# Substitutions in a nanobody designed against a bacterial DUF3108 domain-containing protein

Target, a bacterial DUF3108 domain-containing protein: MVEIDEPVGVVATFYQGRIRPLKFRWGDRVIPVKSVTYQWIRQDGFKRLYFFSVTDGKTLYNLSYDGDTLTWRLEAVETERG

Starting nanobody (the binder), numbered sequentially along the chain: QVQLVESGGGLVQAGGSLRLSCAASGSSISDYNMGWYRQAPGKQRELVAAILTVGFTMYADSVKGRFTISRDNAKNTVYLQMNSLKPGDTAVYYCNLQRITDDDFPQYWGQGTQVTVSS

Co-folded model of the target and the binder:
């Protein structure tokens, strides 16, 4: 994966104890989340980051959500190998 | 109901290798995205490696190039090959399975296997 480490805007739902990203804006592009493929949490002291590996059907993206600041970041993107 | 049993942990000298296994029962692992986590005493549990149903793999920076996650669907087992082990890799290692759908988020954990790397 290629590290990106940029803030992004994300449309997400918070429903029945789940956070579900639905789409995100990266620059001028709006990228739909076809599915969430993996989730994990990283706790750093009092800060909790929620990580989501998501796909638009062809590319994988790692997103993070900071529950203290209510902000999202695009952490990494899987580049095509061919 | 899915049950996970890790094995293959133990005591090893720095620079050595171990292979962890996570045997699943109650469901086929082909339906799940899978990860290995570790937790050292007094530290937070951290993701070490993950393998997704589409074959994509992820690794923590601290283990890239040294650890390899793999799966064998016929044996219903996930592996973590750990090479060039360092004392900082000492932890209890846990296997995790996830399936994320619109309606449900089943997630299962194993009991853990201890890995101890001596200098």

All structures and outcomes described here were computed, and none was measured.

## Design 1: Q107E

The Q107E change was predicted to be neutral for binding. Neither glutamine nor glutamate at this CDR3 position made a persistent contact with the target, so the added charge probably had no partner to attract or repel. Elsewhere, binder N33 lost its packing against target Y38. The starting nanobody remained the parent sequence, meaning the best design so far and the basis for the next.

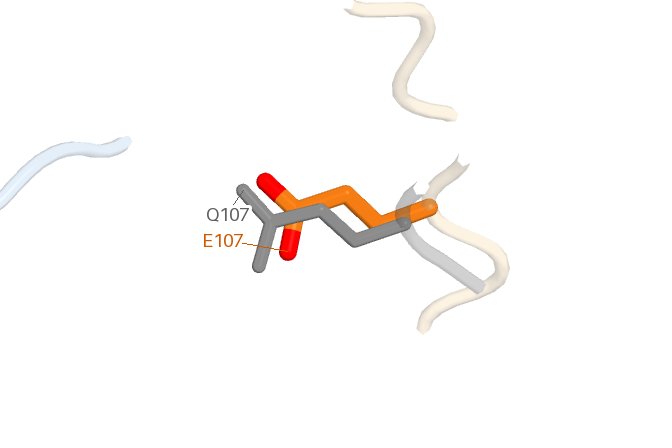
Q107E in close-up, with the old side chain in gray and the new one in orange; target residues, blue in the close-ups, are too distant to be drawn here. In every panel, a dashed line is a polar contact in that particular model; the description keeps to bonds found in a majority of the models.

## Design 2: N33S, V54A and D102K

With N33S, V54A and D102K, predicted binding improved over the parent sequence. In CDR1, S33 kept the asparagine's hydrogen bond to the backbone of target T37 and its packing against Y38, but no longer packed against T37. In CDR2, A54 grazed target R81, whereas valine had made no lasting contact. In CDR3, D102K exchanged a salt bridge with target R20 for packing against it.

These contacts did not readily explain the gain, and no single substitution could be credited. All three were carried forward.

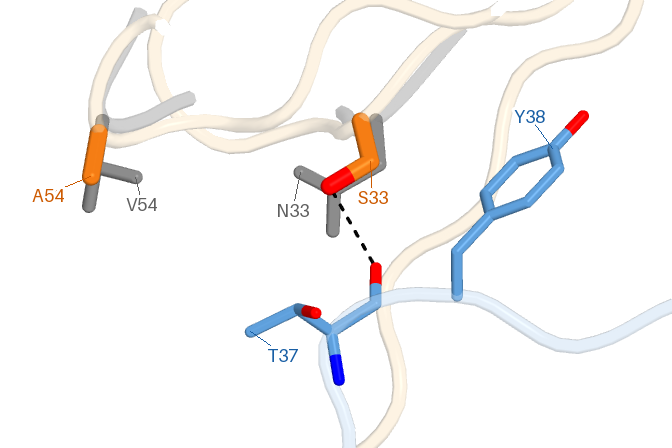
N33S and V54A, shown with target T37 and Y38.

## Design 3: G35A

Binding with G35A was predicted to improve. The glycine, in CDR1, had made a backbone hydrogen bond to target Y38, while the alanine packed against that tyrosine. The added methyl group plausibly filled a small space beside the ring, and it may also have stiffened the binder backbone.

Nearby contacts shifted as well. Binder A54 gained a backbone hydrogen bond to target R81, F56 reached target T59, and M58 reached target M1. Binder S33 and L47 no longer packed against target Y38, nor binder Y37 against target W40. G35A joined the parent sequence.

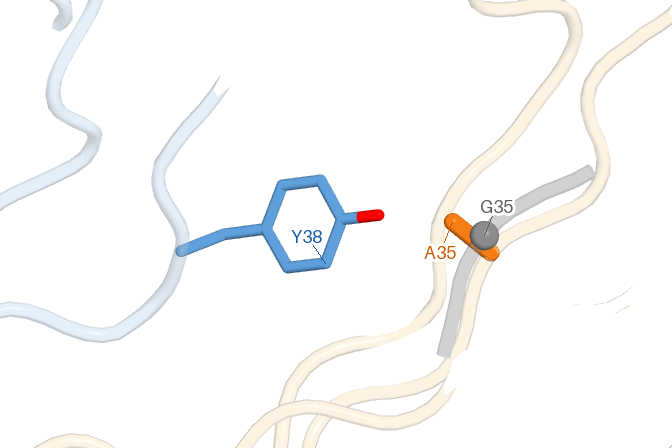
G35A, shown with target Y38.

## Design 4: A54Y, T57S and I100L

A54Y, T57S and I100L in the binder greatly weakened predicted binding to the target. Y54 kept the backbone hydrogen bond to target R81 and added packing against target K34, S35 and T55. Position 57 in CDR2 only brushed target G82, as either threonine or serine.

In CDR3, I100 had lain against target V36, Y38 and Q39. Leucine lost the Y38 contact, and neighboring binder T101 lost its backbone hydrogen bond to target R18. Moving the side-chain branch may have spoiled the fit against this strand, although the bulky Y54 could also have been responsible. The substitutions were discarded.

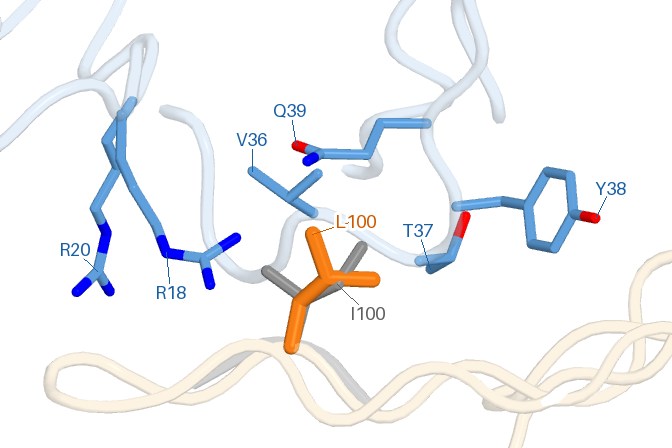
I100L, shown with target R18, R20, V36, T37, Y38 and Q39.

## Design 5: F56Q, T101P and F105L

The F56Q, T101P and F105L changes were predicted to hurt binding severely, and the nanobody could not be placed reliably on the target. In the parent sequence, F56 of CDR2 lay against target T59, L60 and the stretch from E78 to R81, a broad surface that a flexible, polar glutamine would probably cover poorly. In CDR3, T101 made a backbone hydrogen bond to target R18, which proline could have disturbed by constraining the loop, and F105 rested against target Q39. The effects could not be separated, and none of the substitutions was kept.

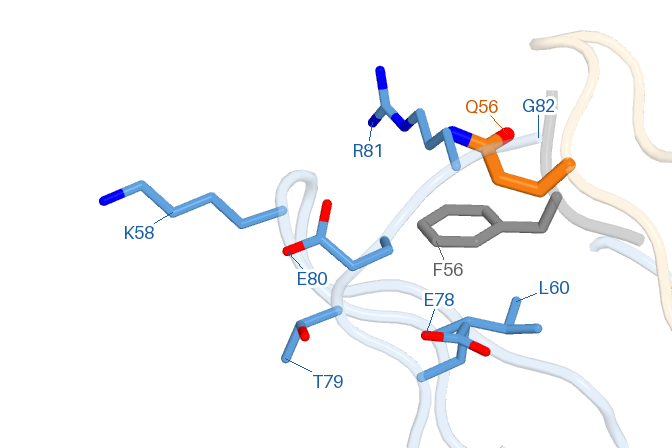
F56Q laid onto the parent pose, with target K58, L60 and E78 through G82.

## Design 6: I100R, D103H and F105N

With I100R, D103H and F105N, predicted binding deteriorated sharply versus the parent sequence, leaving no dependable model of the complex. I100R put a long, positive side chain where a compact hydrophobic one had met target V36, Y38 and Q39, not far from target R18 and R20. D103H removed a negative charge at the fringe of target R18, and F105N removed the ring beside target Q39. Lost packing and less favorable charge were both possible causes. The parent sequence was retained.

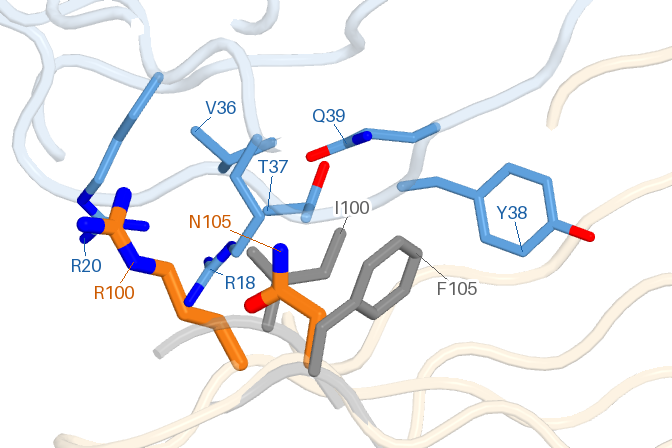
I100R and F105N laid onto the parent pose, with target R18, R20 and V36 through Q39.

## Design 7: D104H

Binding with D104H was predicted to worsen greatly, and no reliable bound arrangement emerged. The aspartate, in CDR3, had made only glancing contact with target R18, too little to explain so large an effect. In this sequence it may have supported the loop's shape or supplied a useful charge near the arginine. D104 was retained.

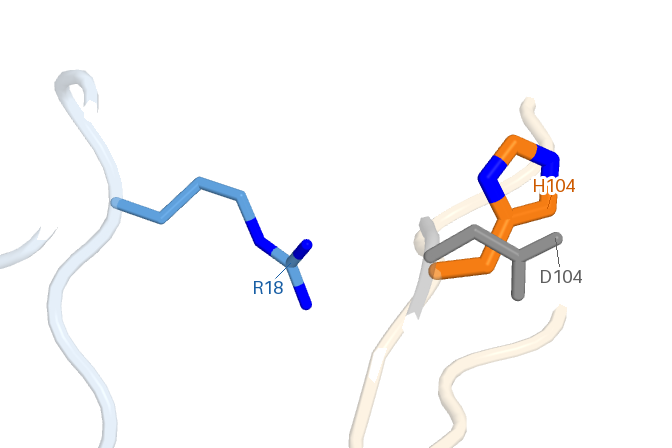
D104H, shown with target R18.

## Design 8: Q107E

Q107E, now in the updated binder, left predicted binding to the target essentially as it was. Position 107 again stayed clear of the target. Binder S33 regained packing against target Y38, while the A54 hydrogen bond to target R81 and the F56 contact with target T59 disappeared. These shifts had little net effect, and the substitution was not adopted.

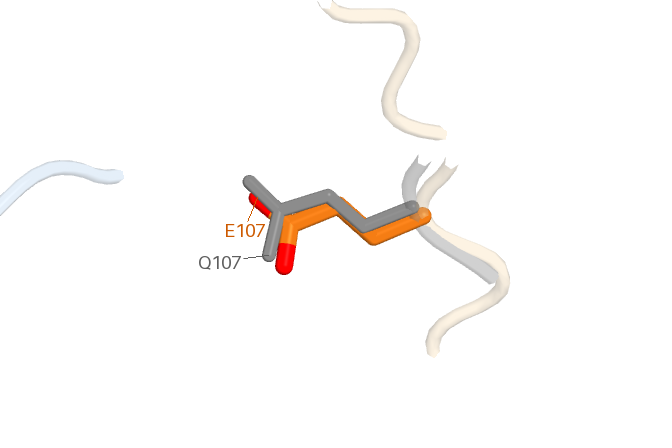
Q107E, with no target residue near enough to be drawn.

## Design 9: M34A

The M34A change was neutral for predicted binding. Although this CDR1 position lay between the interface residues S33 and A35 of the binder, neither methionine nor alanine engaged the target steadily. That probably explained why shortening the side chain mattered so little. The parent sequence was unchanged.

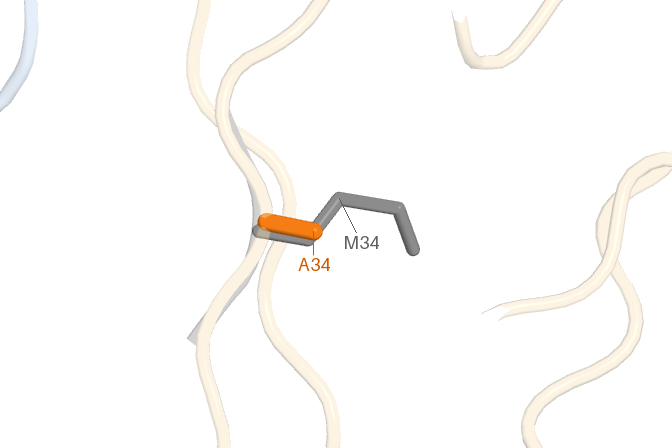
M34A, with no target residue within drawing distance.

## Design 10: D104E

With D104E, predicted binding held steady versus the parent sequence. Glutamate preserved the negative charge and, like aspartate, only skimmed target R18, suggesting that exact side-chain length was unimportant here. Binder F56 lost its contact with target T59 at no evident cost. The substitution was not carried forward.

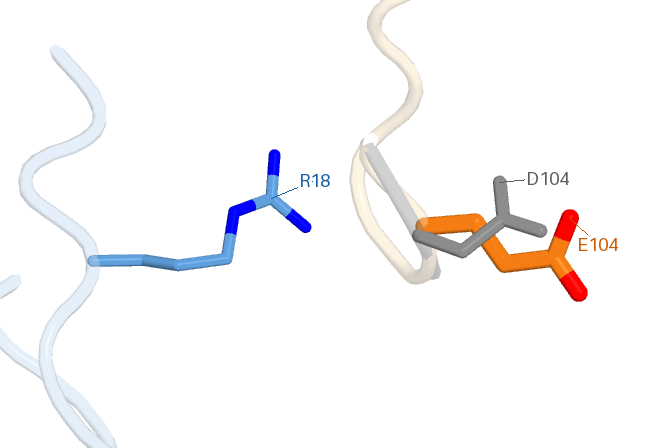
D104E, shown with target R18.

## Design 11: F56L, I100F and D104G

Binding with F56L, I100F and D104G was expected to worsen greatly, and the binder's position on the target became uncertain. Leucine offered less surface than F56 had presented to target T59, L60 and E78 through R81. Phenylalanine may have been too bulky for the I100 site against target V36, Y38 and Q39, and glycine would have removed a charge near target R18 while loosening CDR3. Any of these could have contributed, and all were discarded.

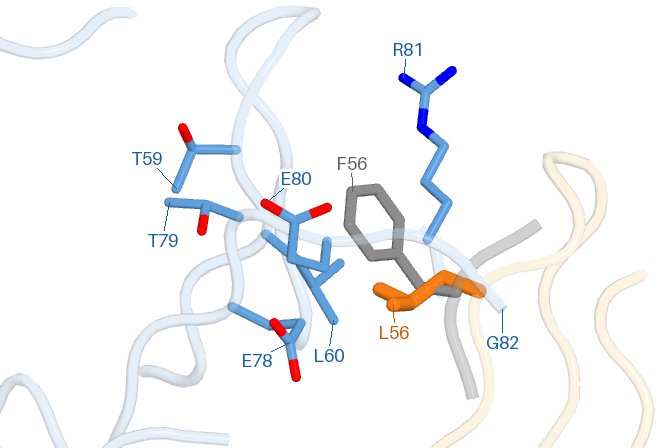
F56L laid onto the parent pose, with target T59, L60 and E78 through G82.

## Design 12: M34A, D104H and P106L

M34A, D104H and P106L in the binder strengthened predicted binding to the target. The contacts offered no explanation. Positions 34 and 106 had no stable target contact before or after, H104 grazed target R18 as aspartate had, and binder F105 lost its packing against target Q39.

On their own, M34A had been neutral and D104H strongly unfavorable, so a negative charge at 104 was evidently needed only in some contexts, if at all. Replacing P106 may have freed CDR3 to accommodate the histidine, but P106L was not tested alone. All three substitutions entered the parent sequence.

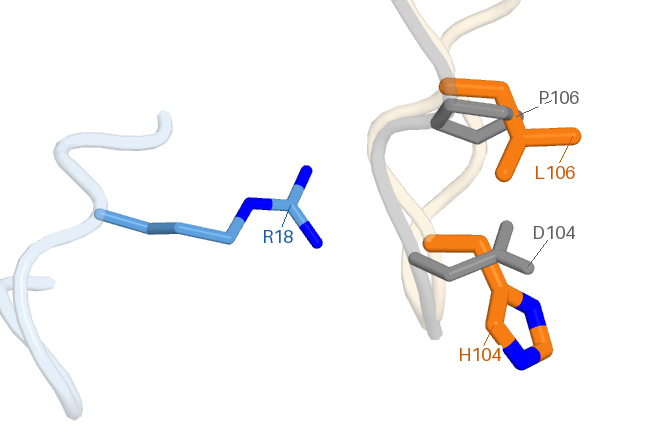
D104H and P106L, shown with target R18.

## Design 13: S33L, F56N and T101Y

The S33L, F56N and T101Y changes hurt predicted binding badly, and no trustworthy complex was obtained. Leucine could not reproduce the serine's side-chain hydrogen bond to the backbone of target T37. Asparagine was a small, polar replacement for the ring that lay against target L60 and the C-terminal residues. Tyrosine added bulk where the T101 backbone bonded to target R18 and R20. The individual contributions were unresolved, and the parent sequence was kept.

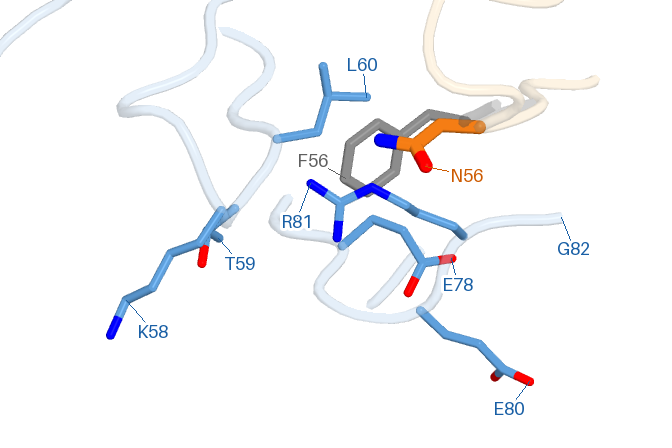
F56N laid onto the parent pose, with target K58, T59, L60, E78, E80, R81 and G82.

## Design 14: F56Y

With F56Y, predicted binding deteriorated versus the parent sequence. Tyrosine retained the contact with target L60 but lost those with T59 and E78 through R81. The backbone hydrogen bond between binder G55 and target G82 also disappeared, as did the packing of binder M58 against target M1, although binder K102 gained packing against target R20.

Because the only chemical difference was a hydroxyl group, the site appeared to favor a snug, nonpolar ring, with the added group perhaps displacing the target's C-terminal segment. F56 was retained.

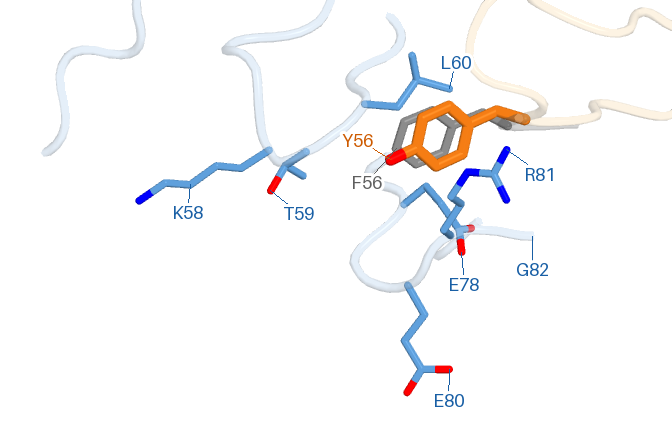
F56Y, shown with target K58, T59, L60, E78, E80, R81 and G82.

## Design 15: A54G, Q98A and I100A

Binding with A54G, Q98A and I100A was computed to worsen greatly, with no well-defined placement on the target. In CDR3, Q98 had packed against target Y38 and hydrogen-bonded to the backbone of Q39, while I100 had covered target V36, Y38 and Q39. Shortening both probably removed much of the loop's hold on this strand. Glycine at 54 may also have loosened the backbone that bonded to target R81. None of the three was kept.

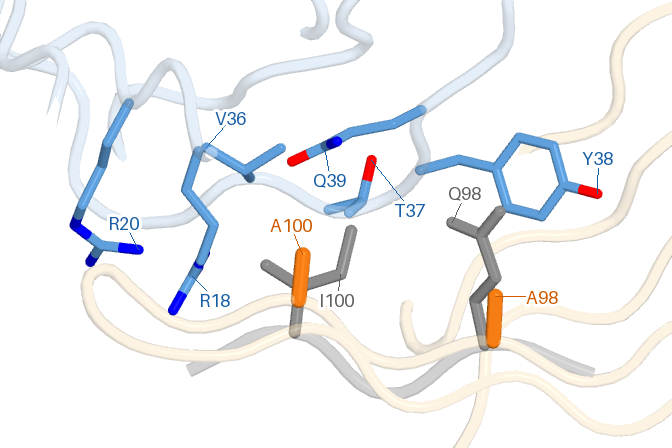
I100A and Q98A laid onto the parent pose, with target R18, R20 and V36 through Q39.

## Design 16: T57I, M58A and D103E

T57I, M58A and D103E in the binder substantially weakened predicted binding to the target. I57 gained packing against target G82, where threonine had lacked a steady contact, and E103 remained at the margin of target R18. M58 in CDR2 had lain against target M1 and W40, but alanine reached neither.

Binder F56 also lost target E78 and T79, and framework Q44 lost target Q43. Removal of the long, hydrophobic methionine was a plausible cause, although it was not isolated. The parent sequence was retained.

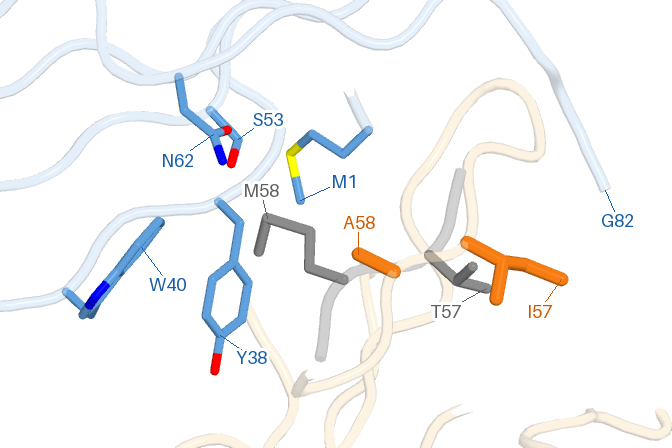
M58A and T57I, shown with target M1, Y38, W40, S53, N62 and G82.

## Design 17: A54E, K102D and H104D

The A54E, K102D and H104D changes were predicted to be neutral for binding. E54 kept the backbone hydrogen bond to target R81 and added a salt bridge with it. D102 kept the lysine's backbone bond to target R18 and added a backbone bond, packing and a salt bridge with target R20. Position 104 still made only slight contact with target R18.

The new charge pairs brought no net benefit, possibly because exposed salt bridges gain little over interactions with water, or because the substitutions offset one another. They were not adopted.

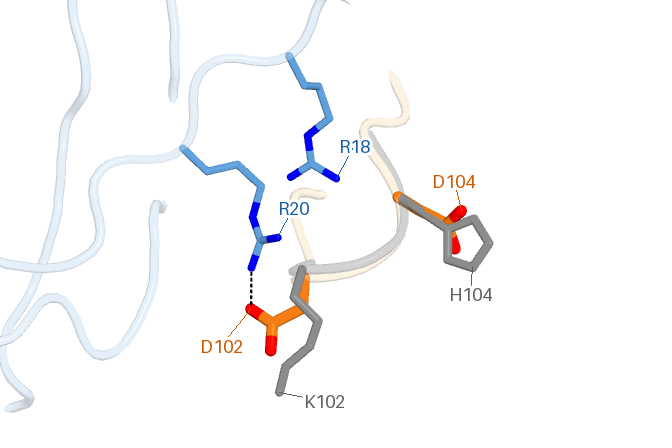
K102D and H104D, shown with target R18 and R20.

## Design 18: D103S

With D103S, predicted binding deteriorated steeply versus the parent sequence, and the complex could no longer be modelled with confidence. The aspartate had only brushed target R18, so direct contact did not account for the loss. It may have shaped CDR3 or provided a longer-range attraction to the target arginines. D103 was retained.

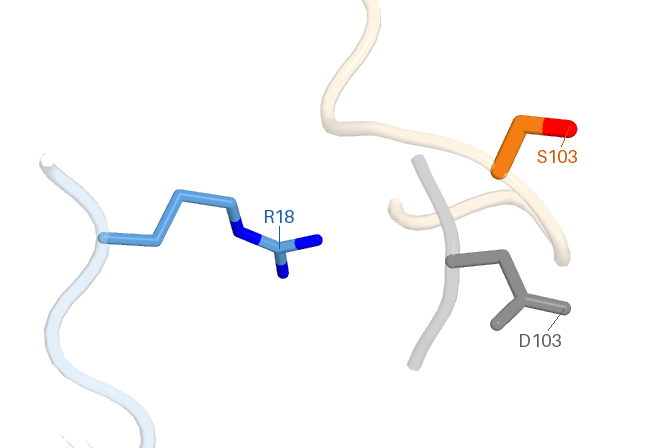
D103S laid onto the parent pose, with target R18.

## Final sequence

Design 12 was the best overall, carrying N33S, M34A, G35A, V54A, D102K, D104H and P106L. Its predicted binding was far better than that of the starting nanobody, and its interface was modelled with confidence.

Final nanobody: QVQLVESGGGLVQAGGSLRLSCAASGSSISDYSAAWYRQAPGKQRELVAAILTAGFTMYADSVKGRFTISRDNAKNTVYLQMNSLKPGDTAVYYCNLQRITKDHFLQYWGQGTQVTVSS

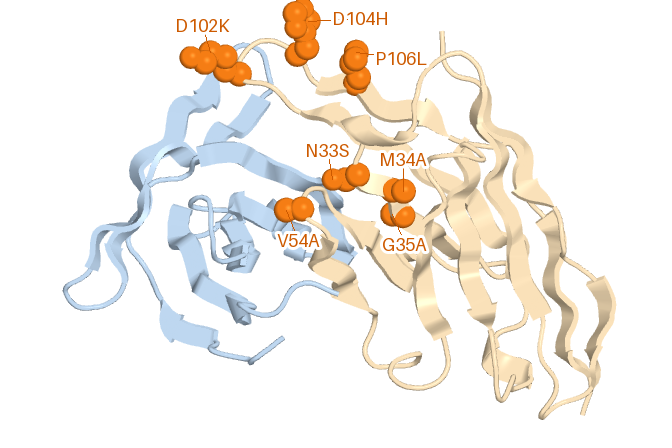
The whole final complex, with the target in pale blue, the binder in pale orange and the side chains that differ from the start as orange spheres.

## What the predictions favored at this target

The predictions favored a binder that enclosed target Y38 and engaged the strand around it. Binder A35, Y37, L52, Q98 and I100 packed against the tyrosine, Y37 and N96 hydrogen-bonded to it, and S33 and Q98 bonded to the neighboring target backbone. This region suited a small methyl group at 35, which was the only gain traced to a single substitution, along with polar side chains at 33, 96 and 98. Isoleucine appeared to suit 100, although its replacements were only tested in combination.

Beside this strand, the models favored phenylalanine at binder 56 against target L60 and the C-terminal segment, where even tyrosine was worse. Backbone hydrogen bonds from binder A54 and G55 supported that contact. Hydrophobic side chains at binder 47 and 58 covered target W40, and shortening M58 accompanied a large loss.

Near target R18 and R20, the favored design relied on backbone hydrogen bonds from binder T101 and K102 and kept aspartate at 103. Histidine at 104 was favorable only in the company of M34A and P106L. Extra salt bridges and a negative charge at 107 brought no predicted gain. The predictions argued against replacing F56 or D103, disturbing the Q98 and I100 contacts, or assuming that a lightly contacting CDR3 residue was free to change.